# Shaping a minibinder against a bacterial globin

The target was a bacterial globin: MNFSTLNLVATPGTLGTKPDVSKPNPDFLTQLTEEGFRELISEHYELLKDSDISQLFPTQDPQEFADAKKHAADFMIQICGGPKYFNESRGAPMMGKRHAPFRIDEYARQRWLECYAMLLPSLSPKVSNENIQSYWNYLNVFSQWMVNTPTQQ

The starting design was a 91-residue minibinder: SSQEAKEDMLSAVDDGFELGLSFKDFLDLVEDNLFKNYPGVDKKAIRDVISDAREKIKAKNGGLPKRQFEIKLFEFLKEVFSENDEVFKLQ

Folding the sequences together gives this model.
Amino acid sequence: MNFSTLNLVATPGTLGTKPDVSKPNPDFLTQLTEEGFRELISEHYELLKDSDISQLFPTQDPQEFADAKKHAADFMIQICGGPKYFNESRGAPMMGKRHAPFRIDEYARQRWLECYAMLLPSLSPKVSNENIQSYWNYLNVFSQWMVNTPTQQ
Amino acid sequence: SSQEAKEDMLSAVDDGFELGLSFKDFLDLVEDNLFKNYPGVDKKAIRDVISDAREKIKAKNGGLPKRQFEIKLFEFLKEVFSENDEVFKLQ
């Protein structure tokens, strides 16, 4: 299928919703490769750095920013069925607990997803649209669990 | 401390829901992370709780698709470990 068949829409989430999460197709990682995944995450983080949610990320210190990119890529590679780099370097995911110190509201989730939506279509045709869609669907649902703050005026 | 071990177990169960982990992924977290970080816990007692829970859910829900079975199992484990401080006592 062509690019126009992707559905990269961030569905609205409600704080306290407990959506059912399914992992991305393992073939997303197979087609993208680990190197491609690290490039995707690096580009995503660069967009986040230039966004109005940059305060949620360690963008001030180049080493901390590089470490954040590495940890995020390690996590996503592991989630997609790859080597357990995140566990080896950071231990158990505990993602809700790790995000608890940050005030993550629905606006921040929407912006985080929008930055991915800008990048993911360009993975075609190296990555099939089916596999790109599976990764998006994971991001869209998994991120709802990370929202911990009501959106404020 | 035993409270920290309990909280980390509950976080691992939460990862099961929130990240879409398989039961095998969850067991790996317990064996490779929780037991490593809290070597004084009664590992056999914890393993027995998990094994017993799996058998109970399997008896009632063995016909479910794998993910739906895992969600029911994580729900039950959340209840069991929330209510059981004793199993996390450090030896």

All the structures and binding changes described here are computed predictions, and none was measured.

## Helix 1 and helix 4

The first trial was L19V, and its predicted affinity fell far below that of the starting design. On helix 1 of the binder, L19 had nestled among the target's F75, I79, P93, M95 and F142, with its backbone hydrogen-bonded to Y138. With valine, the binder could not be placed with confidence. Valine is shorter and branches close to the backbone, so it probably could not fill this hydrophobic pocket. The starting design remained the parent, the best design so far and the basis for the next swap.

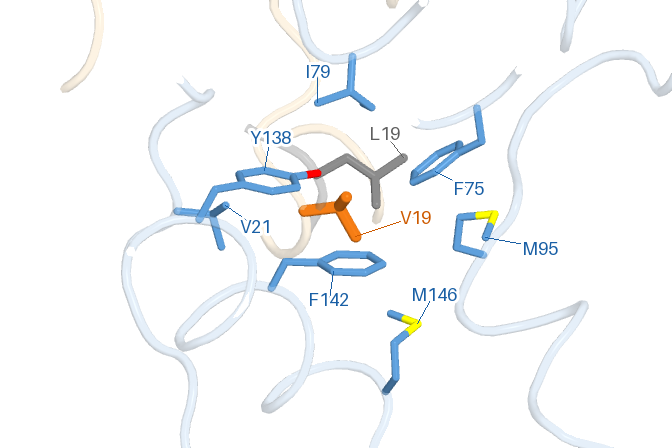
L19V laid onto the parent's pose, with the old side chain in gray, the new one in orange, and target residues including F75, M95 and F142 in blue. In every panel, a dashed line is a polar contact in that particular model; the text goes by what most predictions agree on, which may be fewer bonds.

The second trial, F17L, was predicted to outperform the parent. Both side chains rested against the target's W145, and elsewhere the binder's R67 lost its salt bridge to the target's D20. Leucine may fit the tryptophan ring more comfortably, though the contacts alone do not explain the gain. F17L was carried forward.

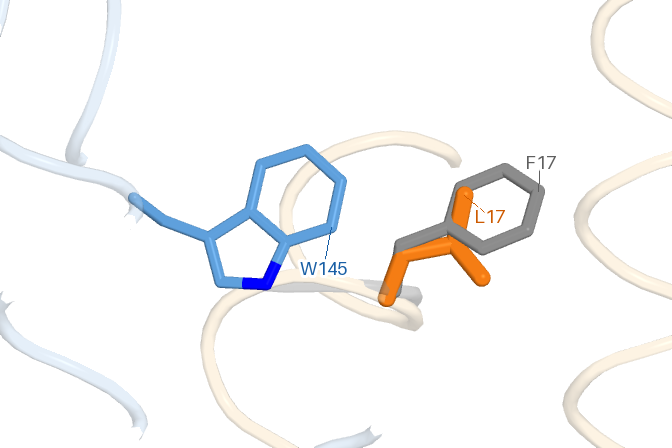
F17L beside the target's W145.

Against this new parent, I71K was predicted to make a far poorer binder. I71, on helix 4, had leaned on the target's D20, and the lysine variant had no reliable pose. A positive charge near an aspartate looks attractive on paper, but the compact, nonpolar shape of isoleucine may have mattered more, either for that contact or for the binder's own fold.

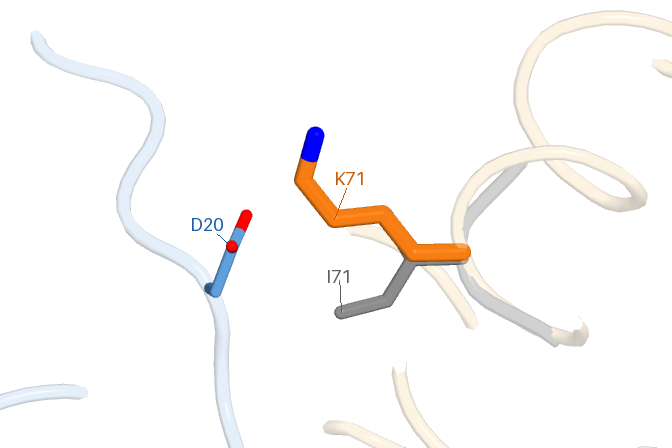
I71K laid onto the parent's pose, near the target's D20.

With E18L, back on helix 1, modelled affinity dropped steeply. E18 had lain against the target's W145 and M146, which leucine only grazed. The binder shifted so that its D8, S11 and D15 engaged the target's R90, while S11 lost its contact with M94, and D15 let go of P93 and the M94 backbone. A greasier side chain did not bring tighter packing, even beside two hydrophobic residues.

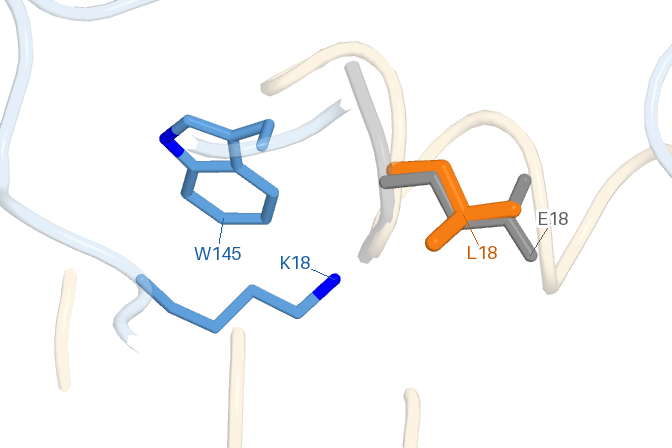
E18L near the target's K18 and W145, with the parent laid onto the new pose.

Next came D15M, with predicted affinity greatly diminished from the parent's. The binder's D15 had touched the target's P93 and formed hydrogen bonds to the backbone of M94 and M95. Methionine cannot match a carboxylate as a partner for backbone NH groups, which may be why no convincing complex emerged.

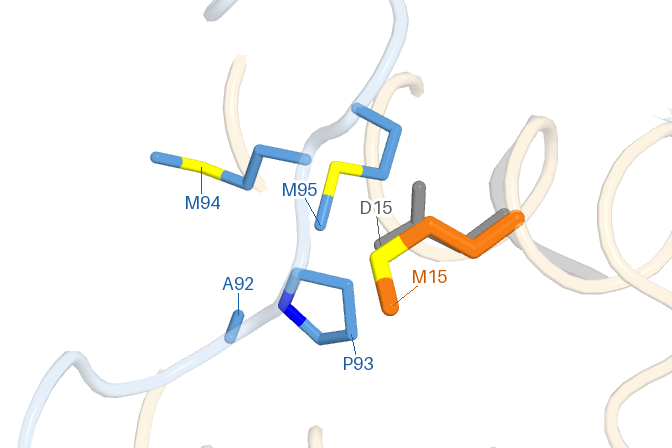
D15M laid onto the parent's pose, beside the target's A92, P93, M94 and M95.

## Helix 2 and the surrounding helices

The pair D28E and L29E underperformed the parent by a wide margin in the prediction. On helix 2, D28 had formed a salt bridge with the target's K84, and L29 had covered A92 and P93. The variant bound in a different pose, with E28 hardly reaching K84 and E29 lying against the target's N87. Extra charge beside a nonpolar patch may have been unwelcome, but the effects of the two swaps cannot be separated.

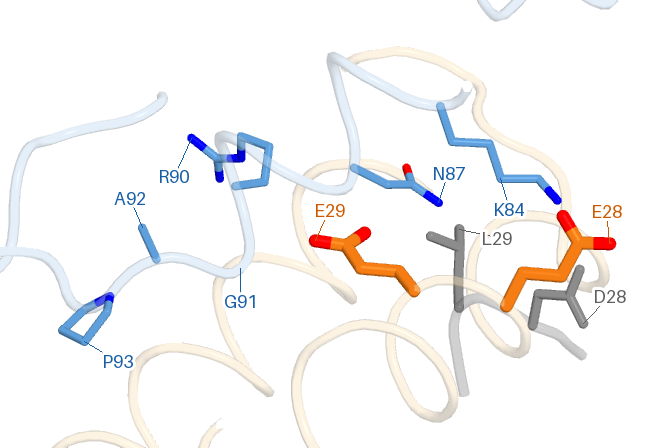
D28E and L29E with target residues including K84, N87, A92 and P93.

Compared with the parent, L19W with R67M was expected to give a poorer binder. The pose changed: W19 kept the target's F75 but met H71, F86 and P101 in place of leucine's other partners. On helix 4, R67's hydrogen bond to the target's V21 backbone gave way to M67 contacts with D20, V21 and W145, including a backbone hydrogen bond to D20. Tryptophan may be too large for the original pocket, although either swap could have moved the binder.

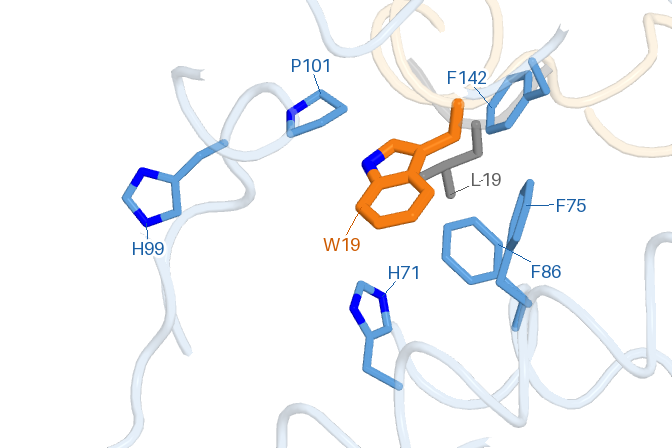
L19W among the target's H71, F75, F86 and P101, with the parent laid onto the new pose.

When D15L and E18D were made together, computed affinity plunged. In a different pose, the binder's L15 sat against the target's F86, R90 and H99, without aspartate's hydrogen bonds to M94 and M95. D18 only brushed W145, M146, H99 and A100. The result echoed D15M, though the shorter acid at position 18 may have contributed.

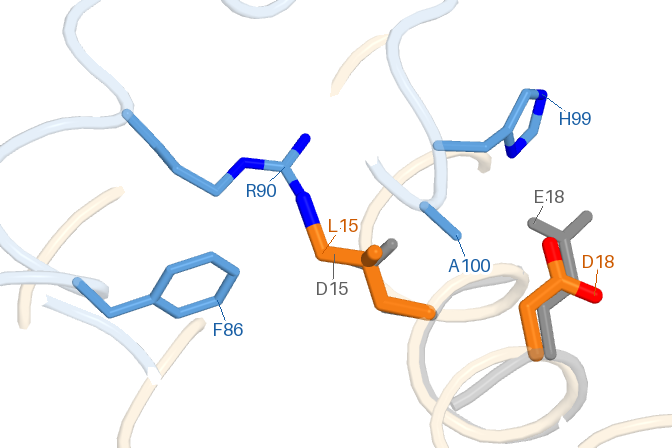
D15L and E18D near the target's F86, R90, H99 and A100, with the parent laid onto the new pose.

For K56E, on helix 3, predicted affinity was lower than the parent's. Neither lysine nor glutamate made a lasting contact with the target, yet the pose changed. The contacts offer no explanation, although reversing a charge could have affected the binder's own helices.

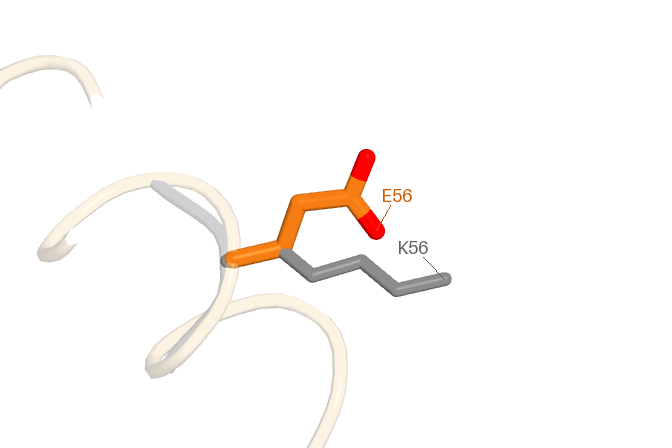
K56E with the parent laid onto the new pose and no target residue near enough to draw.

Combining D15E with the reversion L17F left the design far behind the parent in predicted binding. The binder adopted another pose, in which E15 formed a salt bridge with the target's R90 instead of holding the M94 and M95 backbone, and F17 scarcely met K18 and W145. Phenylalanine had already ranked below leucine here, so glutamate cannot take all the blame. Still, the result suggests that length matters at position 15 as well as charge.

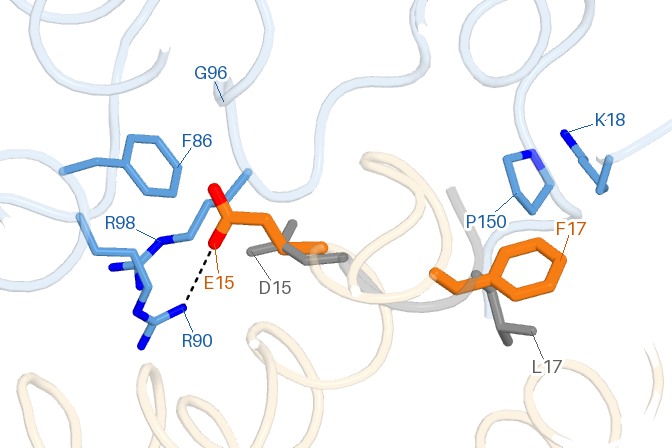
D15E and L17F with target residues including K18, F86 and R90, with the parent laid onto the new pose.

Against the parent, R67K was predicted to yield a weaker binder. Arginine's hydrogen bond to the target's V21 backbone disappeared, and lysine lay against D20 and W145 in a changed pose. Since the charge was preserved, arginine's reach and its broad hydrogen-bonding tip were probably the useful features.

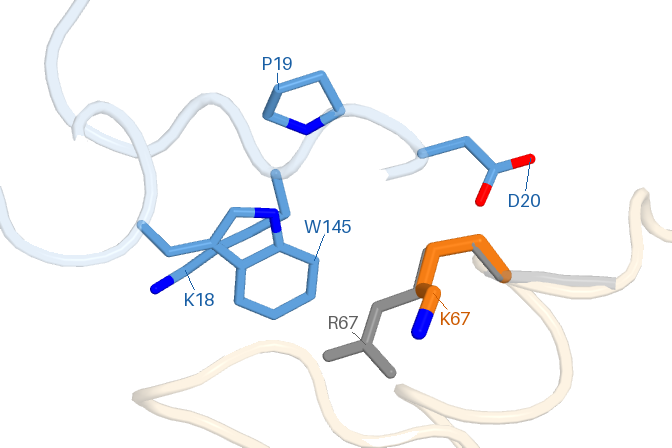
R67K near the target's K18, P19, D20 and W145, with the parent laid onto the new pose.

## The binding faces of helices 1 and 2

With E18S, the binder's predicted affinity climbed. Serine kept the contact with the target's W145 and gave up glutamate's contact with M146. A small, neutral, polar residue may fit here without the cost of partly burying a charge, and without the shift seen with leucine. E18S joined F17L in the parent.

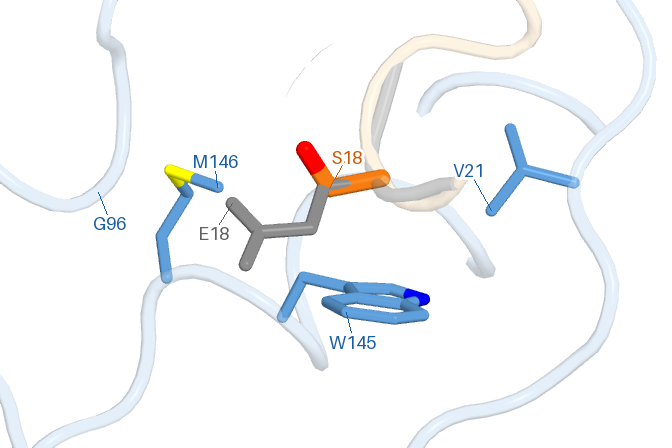
E18S with the target's V21, G96, W145 and M146.

The next trial paired S11Y with L29N, and computed affinity improved over the parent. On helix 1, serine had touched only the target's M94, whereas tyrosine extended across M94, G96 and K97. On helix 2, asparagine kept the contact with the target's A92, lost P93 and added a hydrogen bond to N87.

Other binder residues gained contacts too: D8 reached M94, D25 formed a salt bridge with K84, and N33 hydrogen-bonded to the A92 backbone. Broader packing and a new polar partner could both have helped, but neither swap was tested alone. Both were carried forward.

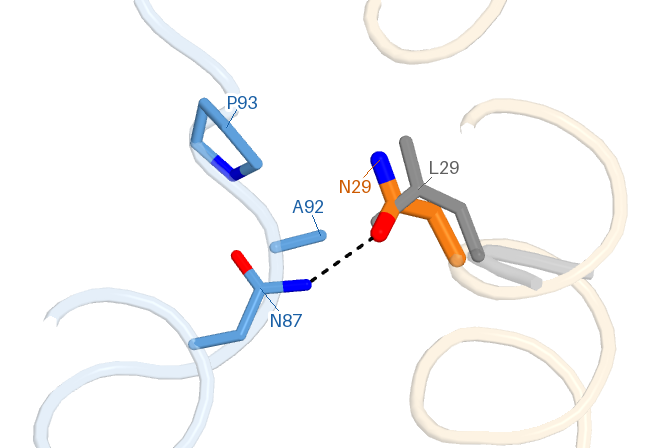
L29N beside the target's N87, A92 and P93.

## Helix 1 and the loop that follows it

L21F was predicted to underperform this parent. In the loop between the binder's first two helices, L21 had only skimmed the target's K23 and I79, while phenylalanine pressed against both and against P93. The added contact does not account for the loss, though the rigid ring may have strained the loop.

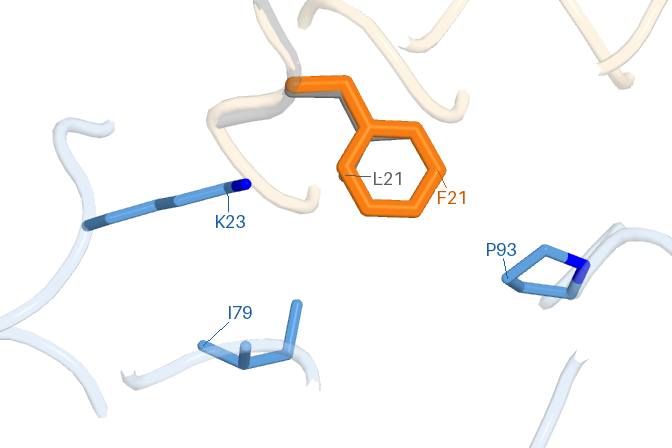
L21F with the target's K23, I79 and P93.

Relative to the parent, G20T was modelled as a poorer binder. Glycine had made only glancing contact with the target's V21 and K23. Threonine lay along V21, S22 and K23 and hydrogen-bonded to K23, but its neighbours rearranged. The backbone hydrogen bond to the target's Y138 passed from the binder's L19 to S18, D25 lost its salt bridge to the target's K23, and N33 left the target's G91. New contacts from the binder's D14 to W145 and from L19 to I79 apparently did not compensate. This turn may need glycine's small size and flexibility.

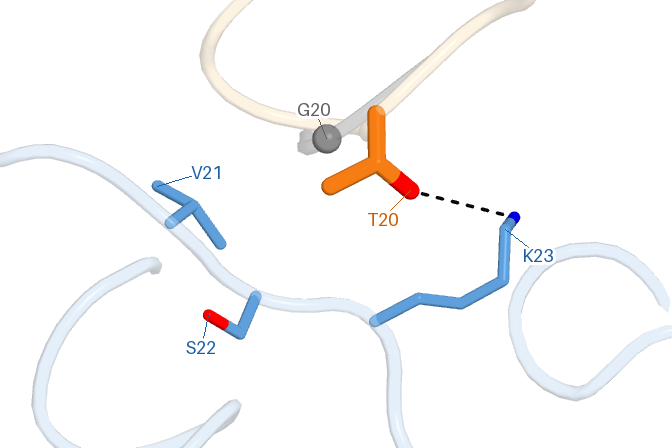
G20T beside the target's V21, S22 and K23.

When L17Y and G20I were combined, expected affinity fell sharply. The parent's L17 had rested on the target's W145, with G20 close to V21 and K23, but the variant gave no trustworthy pose to compare. An aromatic ring at 17 and a branched residue at 20 had each been unfavorable before, so both swaps may have contributed.

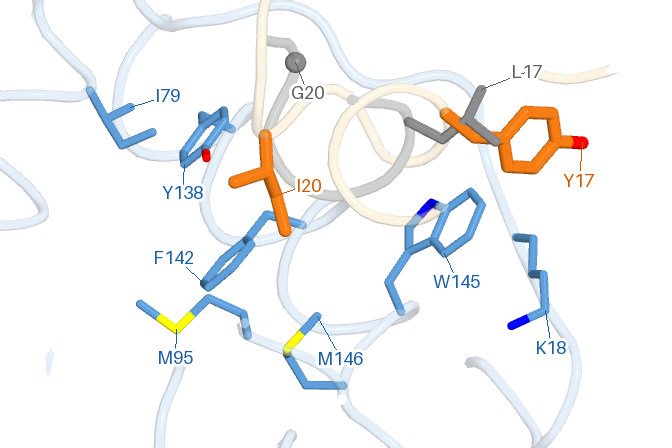
L17Y and G20I laid onto the parent's pose, with target residues including I79, Y138, F142 and W145.

For Y11F, predicted affinity stayed about level with the parent's. Phenylalanine covered the target's M94, G96 and K97 just as tyrosine had, suggesting that the hydroxyl added little. Elsewhere, the binder's N33 lost its contact with G91 and its hydrogen bond to A92, at no clear cost. The parent kept Y11.

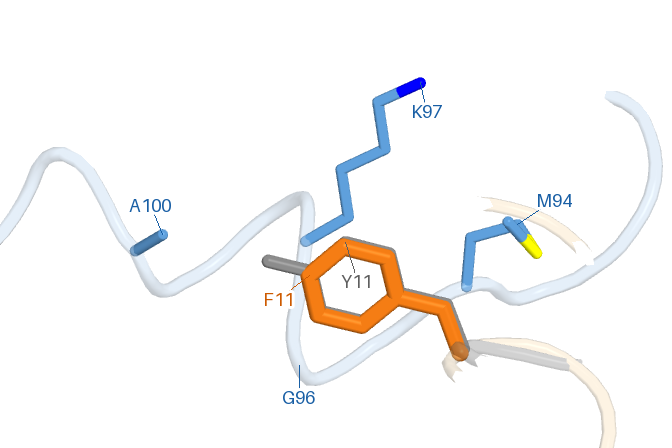
Y11F with the target's M94, G96, K97 and A100.

Together, L17M and L21Q fell short of the parent in predicted binding. Methionine still lay on the target's W145, as leucine had. Glutamine lightly touched the target's K23 and P93, where L21 had grazed K23 and I79. These small differences do not explain the decline or show which swap caused it.

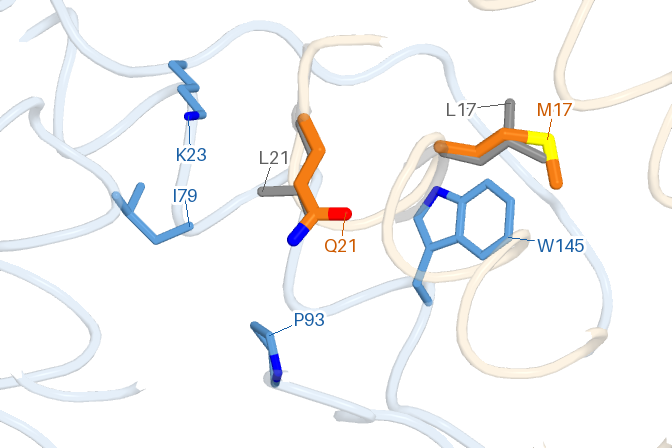
L17M and L21Q with the target's K23, I79, P93 and W145.

## The whole interface

The best design in the series carried S11Y, F17L, E18S and L29N, and was predicted to bind far better than the start, with a confidently modelled interface.

Its sequence was: SSQEAKEDMLYAVDDGLSLGLSFKDFLDNVEDNLFKNYPGVDKKAIRDVISDAREKIKAKNGGLPKRQFEIKLFEFLKEVFSENDEVFKLQ

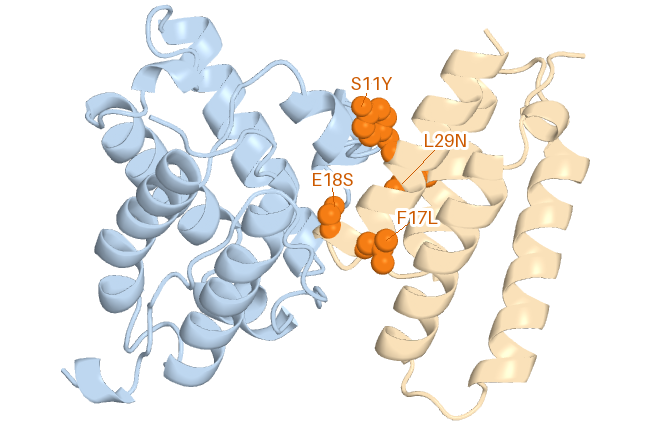
The final complex, with the target in pale blue, the binder in pale orange, and the side chains that differ from the start as orange spheres.

For this globin, the predictions favored a binder anchored by two residues on helix 1. One was leucine at 19, seated among the target's F75, P93, M95 and F142. The other was aspartate at 15, holding the target's backbone at M94 and M95. Beside the target's W145, they favored leucine at binder position 17 and a small, neutral serine at 18. Either tyrosine or phenylalanine served at 11, although the ring's benefit was only seen together with asparagine at 29.

Around that center, the best design paired the binder's acidic D8, D25 and D28 with the target's lysines K97, K23 and K84, and used the amides of N29 and N33 to hydrogen-bond to the target's N87 and A92. On helix 4, the predictions preferred arginine at 67 and isoleucine at 71, facing the target's V21 and D20.

They disfavored replacing the binder's D15, resizing L19, placing leucine at 18, putting lysine at 67 or 71, and reversing the charge at 56. In the loop, they favored keeping G20 and L21, where larger side chains could touch more of the target and still lower the predicted affinity.